Side-chain swaps in a minibinder against ribonuclease VapC

The target was ribonuclease VapC from Actinomycetes.

Target sequence: MIVDTSAVIAILFFEPEADEFFDHLASERAVMSAASYVECSVVTDRATTDRFRRPVNPSDLRAYTRRAVDRIVTDLDILISPVTREQADLARTAHRLYGAGSGSPARLNFGDCFSYALAKDTDQPLLYKGTDFDHTDVRIFRR

Starting binder sequence: NLPKAQMAEFLLQFWNGYAEKQASDYKALPPSEDPEDNIAHLEGLASGFREALVVVNKEIEELKKELAQ

All structures and binding effects described here were computed, and none was measured.

Trial 1. The swap N38Q lengthened an amide side chain in the binder's second helix, where N38 had no lasting contact with the target. Predicted affinity was essentially unchanged. Q38 also stayed clear of the target, and the starting design remained the reference.

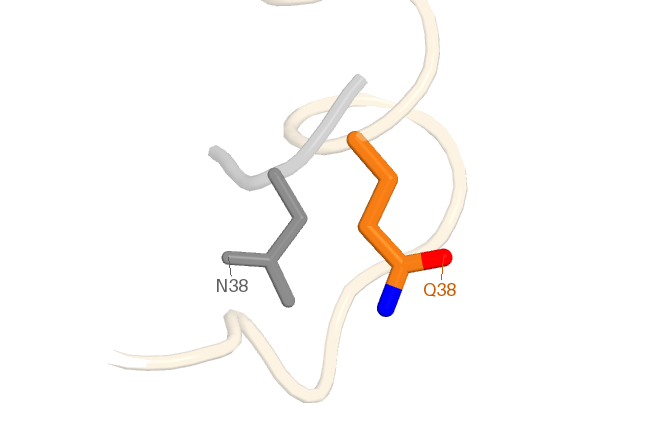
N38Q is shown with the old side chain in gray and the new in orange; target residues, blue in the close-ups, are too distant to appear here. Throughout, dashed lines are the polar contacts of just the one model drawn; some don't hold up in repeat predictions, and the text doesn't count them.

Trial 2. Binder K58, in the second helix, rested against F14 in a target loop. With K58R, the design was predicted to bind about as tightly as the reference, and the swap was not kept. Arginine leaned on the same ring, suggesting that either long, basic side chain could cover it.

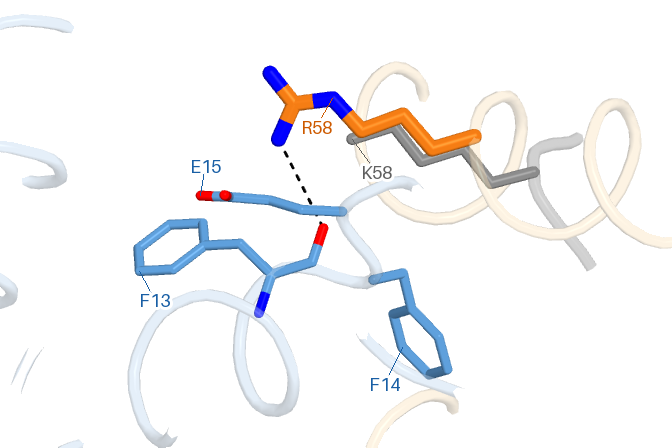
K58R is shown with target F13, F14 and E15.

Trial 3. K21Y replaced a first-helix lysine that lay against target D60, L61 and Y64. The variant was expected to be a weaker binder and was dropped. Tyrosine kept the contact with target L61 and hydrogen-bonded to the backbone of N57, but left D60 and Y64. Binder W15 and Y18 also lost some packing. A flexible, positive side chain may have suited the neighborhood of the acidic D60 better than a rigid ring.

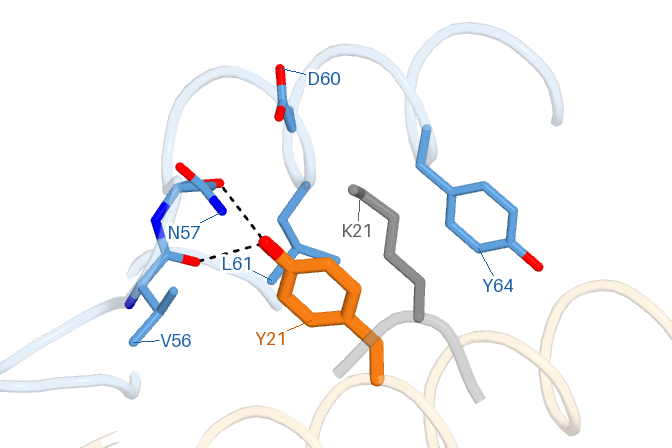
K21Y is shown with target V56, N57, D60, L61 and Y64.

Trial 4. Binder Q22, in the first helix, only grazed target F52, P55, V56 and L61. Q22I came out level with the reference in the prediction. Isoleucine settled against target F52, a reasonable partner for a nonpolar side chain, but the added contact brought no evident benefit and the glutamine stayed.

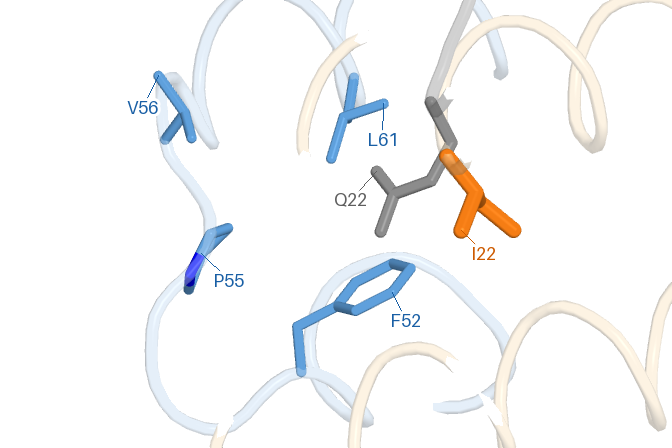
Q22I is shown with target F52, P55, V56 and L61.

Trial 5. G44R introduced a long, charged side chain into the second helix, where glycine had scarcely reached target F52 and R53. Predicted affinity fell, and the swap was discarded. The new arginine lay close to target R54, so repulsion between like charges was a likely cause. This target loop was already strongly basic, with R51, R53 and R54 close in sequence.

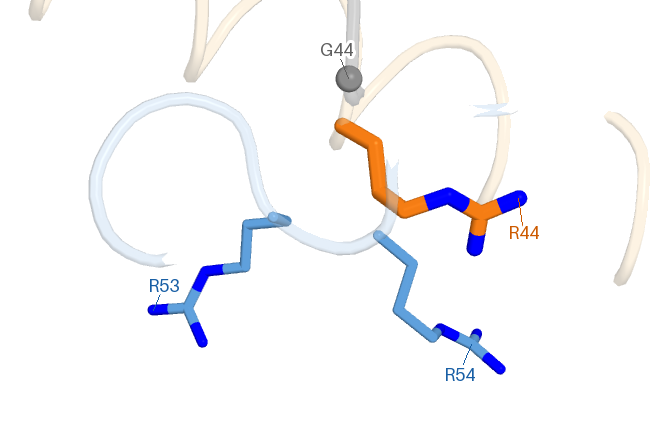
G44R is shown with target R53 and R54.

Trial 6. In the second helix, binder E51 lay against target R51 and formed a salt bridge with it. E51A made no appreciable difference to predicted binding and was not retained. Alanine gave up the ion pair and touched target F52 instead. Either the salt bridge was worth little, as is common for those exposed to water, or the new nonpolar contact compensated for it.

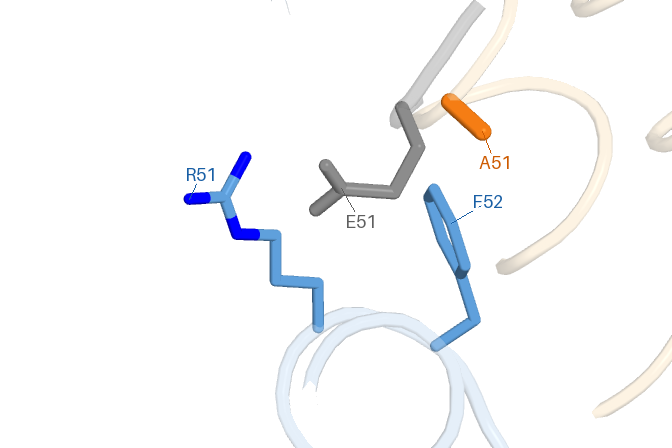
E51A is shown with target R51 and F52.

Trial 7. P3A changed the beginning of the first helix, where proline made only glancing contact with target F22. The design was predicted to bind much more tightly and became the reference. Alanine hardly touched F22 either, so local contacts did not explain the gain. Farther away, binder N38 and H41 formed hydrogen bonds with target R53, while binder K21 and E51 lost some packing. Alanine, which favors helices and has the backbone NH that proline lacks, may have altered how the helix began and how the binder sat.

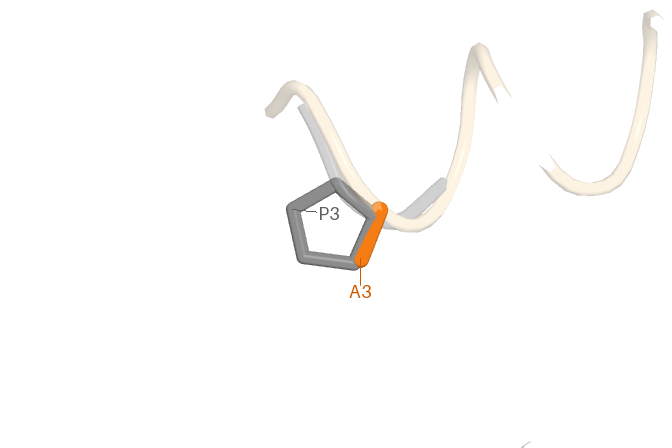
P3A is shown with no target residue near enough to be drawn.

Trial 8. Binder L11, in the first helix, sat in a hydrophobic patch formed by target I11, L12, F14 and I72. The swap L11I left predicted affinity about where it was and was not adopted. Isoleucine lost target I72 but held the rest, and binder F14 gained contact with target L12. The patch appeared to accept either shape of aliphatic side chain.

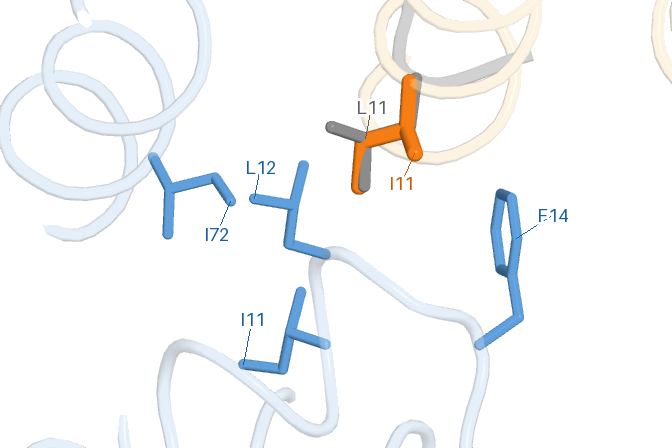
L11I is shown with target I11, L12, F14 and I72.

Trial 9. Q22W was made at a glutamine that, in the current reference, hydrogen-bonded to the backbone of target R53 and lay against P55 and L61. This variant came out far behind in the prediction and was rejected. Tryptophan spread across target T48, F52, R53, R54, P55 and L61 and bonded to the R54 backbone, while binder H41 lost its hydrogen bond to target R53. Since the smaller isoleucine had been tolerated, the bulky ring may have crowded the loop despite its extensive contacts.

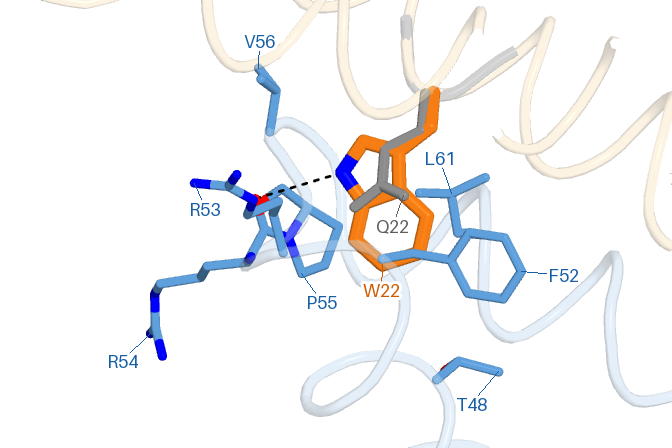
Q22W is shown with target T48, F52, R53, R54, P55, V56 and L61.

Trial 10. Near the end of the first helix, binder Y26 covered target R53 and V56 and hydrogen-bonded to the backbone of R54. Y26I was predicted to weaken binding, so the tyrosine stayed. Isoleucine only brushed target V56, and the bond between binder H41 and target R53 disappeared. The shorter, branched side chain probably could not reach across the loop as a flat ring did.

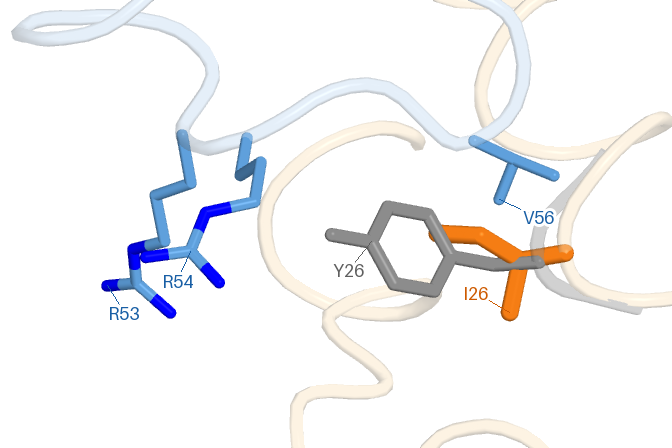
Y26I is shown with target R53, R54 and V56.

Trial 11. W15Q replaced a first-helix tryptophan that touched target L12, F13, T48 and F52 and donated a hydrogen bond to the L12 backbone. The variant was expected to be neither a stronger nor a weaker binder, and was set aside. Glutamine retained only the contact with target F52. New packing by binder M7, F14 and K21, on target R71, L12 and D60 respectively, may have offset the loss.

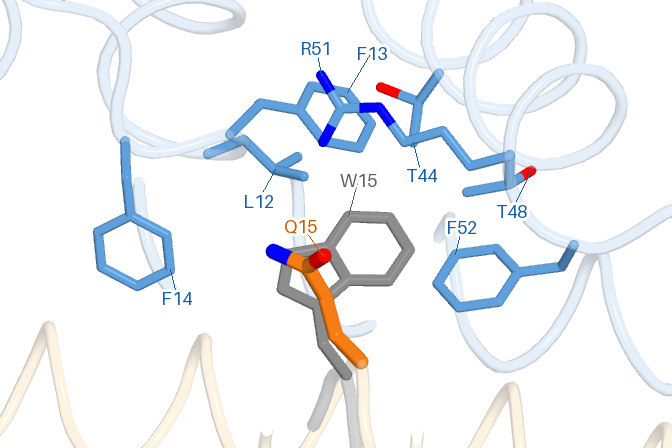
W15Q is shown with target L12, F13, F14, T44, T48, R51 and F52.

Trial 12. Binder L12, in the first helix, leaned on the ring of target F14. With L12A, predicted affinity fell sharply, and the leucine was retained. Alanine scarcely reached the ring, although binder W15 now touched it, and binder N38 lost its hold on target R53. Leucine probably supplied important hydrophobic cover for target F14, and may also have helped to position the binder's helices.

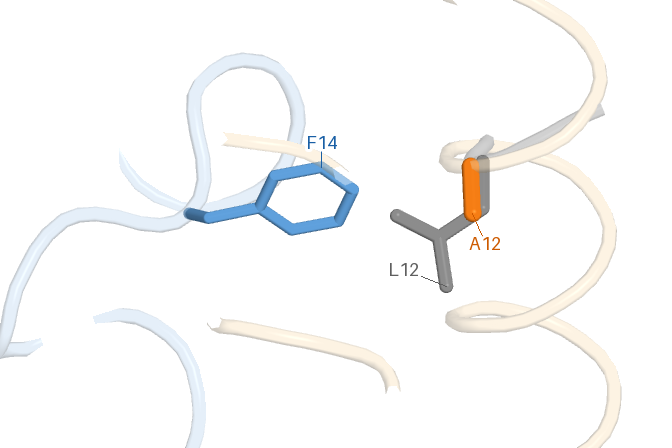
L12A is shown with target F14.

Trial 13. D25M removed a first-helix aspartate that contacted target V56 and N57 and hydrogen-bonded to the latter. The prediction placed it on a par with the reference, which stood. Methionine kept the contact with target V56 but not with N57, suggesting that the hydrogen bond was dispensable when a nonpolar side chain lay beside the valine.

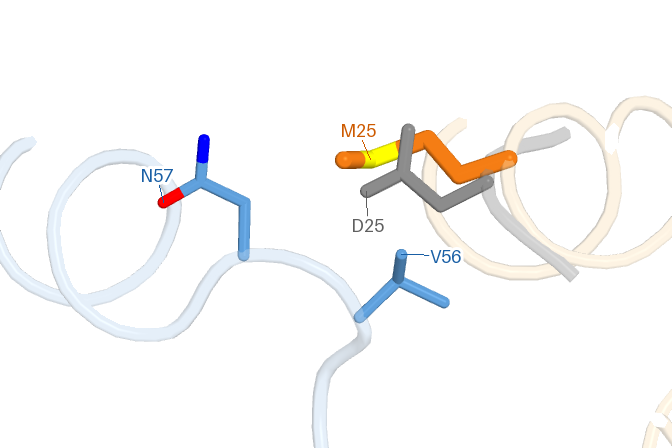
D25M is shown with target V56 and N57.

Trial 14. Binder D34, in the loop between the helices, made no persistent contact with the target. D34E was predicted neither to strengthen nor to weaken binding and was not carried forward. Glutamate preserved the charge and likewise stayed away from the interface.

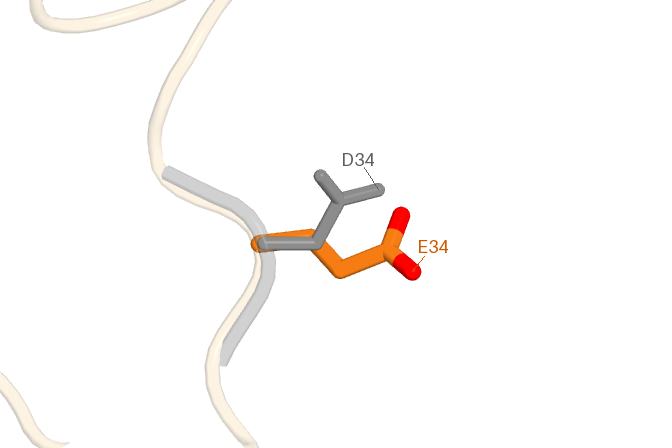
D34E is shown with no target residue within drawing range.

Trial 15. A19K put lysine in place of a first-helix alanine that nestled against target F52. The design was predicted to bind far more weakly, and the swap was abandoned. Lysine still touched target F52, but binder L42 no longer did, and binder N38 lost contact with target R53. A long, positive side chain probably fitted poorly in this tight, nonpolar spot beside an arginine-rich loop.

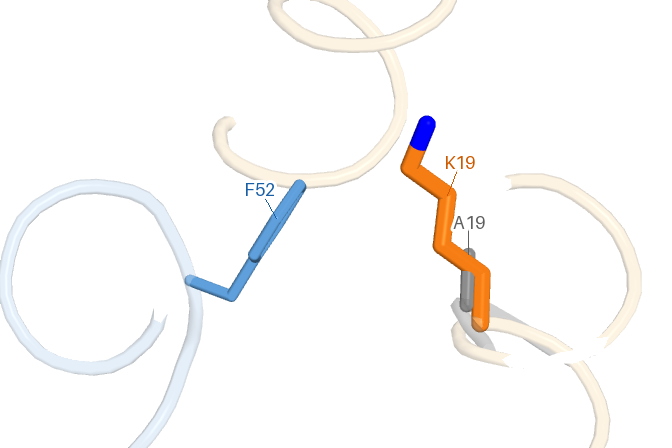
A19K is shown with target F52.

Trial 16. The binder's own F14, in the first helix, lay across target Y64, T65 and A68. Predicted affinity rose with F14V, and this design, which also carried P3A, became the reference. Valine touched only target Y64, but its neighbors rearranged. Binder M7 gained target R71, binder F10 moved from target A68 to R67, and binder L11 moved from target I72 to A68. The smaller side chain may have let the binder's helix seat more comfortably against the target's.

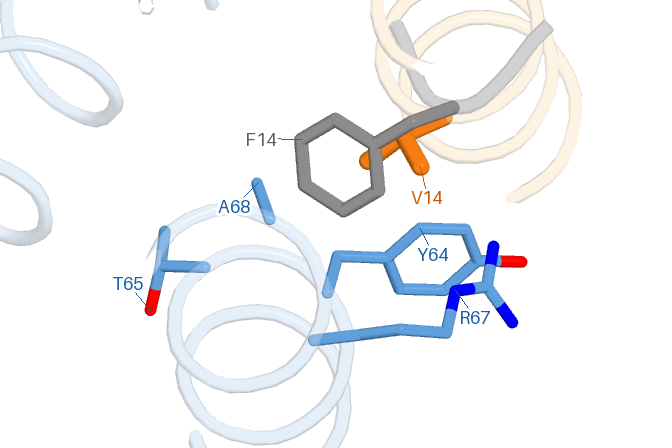
F14V is shown with target Y64, T65, R67 and A68.

Trial 17. P30A removed a proline from the binder's connecting loop, where it had no regular contact with the target. Predicted affinity held steady, and the reference was kept. Alanine made no lasting contact either, and the proline's rigidity appeared to matter little here.

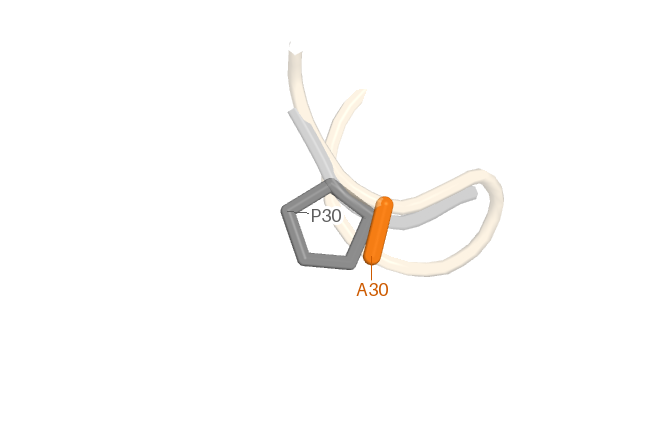
P30A is shown with no target residue close enough to appear.

Trial 18. Y26F deleted the hydroxyl from a binder tyrosine that now rested on target V56 and hydrogen-bonded to the R54 backbone. The variant was predicted to bind about equally well and was not taken up. Phenylalanine lost the hydrogen bond but stayed on target V56. Together with the Y26I result, this suggested that the ring mattered more than the hydroxyl.

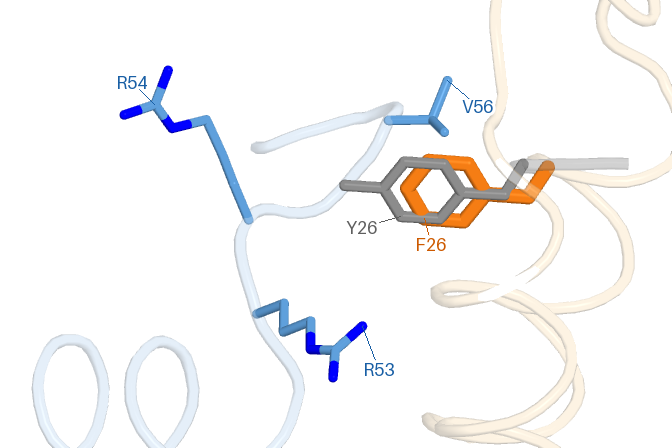
Y26F is shown with target R53, R54 and V56.

Trial 19. By this stage binder Q22 hydrogen-bonded to the backbone of target F52, R54 and V56 and touched P55. Q22L came out neither ahead nor behind in the prediction, leaving the reference in place. Leucine exchanged those bonds for packing against target R53, P55 and L61. With glutamine, isoleucine and leucine all tolerated and tryptophan not, size seemed to count for more than polarity.

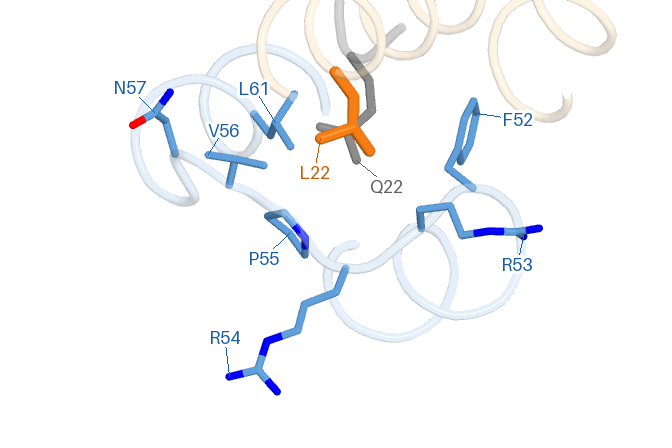
Q22L is shown with target F52, R53, R54, P55, V56, N57 and L61.

The best design was that of trial 16, P3A+F14V. It was expected to be a much stronger binder than the starting design, and its interface was modelled with confidence.

Final binder sequence: NLAKAQMAEFLLQVWNGYAEKQASDYKALPPSEDPEDNIAHLEGLASGFREALVVVNKEIEELKKELAQ

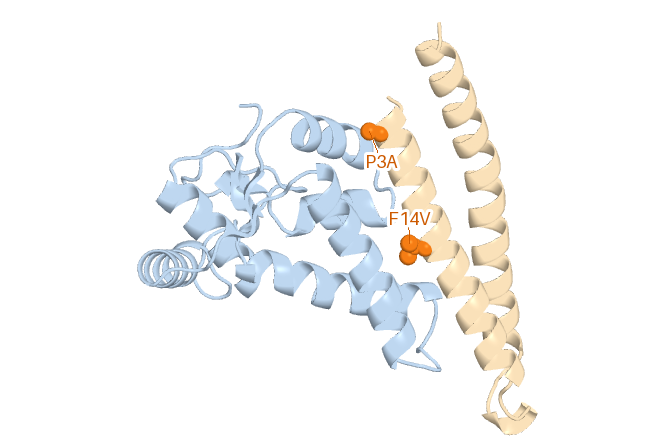
The final complex is shown with the target in pale blue, the binder in pale orange and the side chains changed by P3A+F14V as orange spheres.

The predictions favored a binder whose first helix laid a largely nonpolar face along the target. Binder M7, F10 and L11 covered the region around target I11, L12, F22, A68, R71 and I72, with binder K4 forming a salt bridge to target D23 at one end. Binder Y18 lay among target T48, F52, L61 and Y64, while binder L42, L45 and F49 gathered around target F52 and binder D37, N38 and H41 engaged target R53. Most of these roles rested on modelled contacts alone and were not tested by swaps.

Among the binder positions tested, the predictions favored alanine over proline at 3 and valine over phenylalanine at 14, facing target Y64. They called for leucine rather than alanine at 12 to cover target F14, a small residue at 19 against target F52, and an aromatic ring at 26 over target V56. Lysine was preferred to tyrosine at 21, near target D60, and position 22 accepted a medium-sized side chain, polar or not. The changes to avoid were those that trimmed the cover at binder positions 12 or 26, added great bulk at 22, or brought positive charge toward the target's arginine-rich loop from 19 or 44.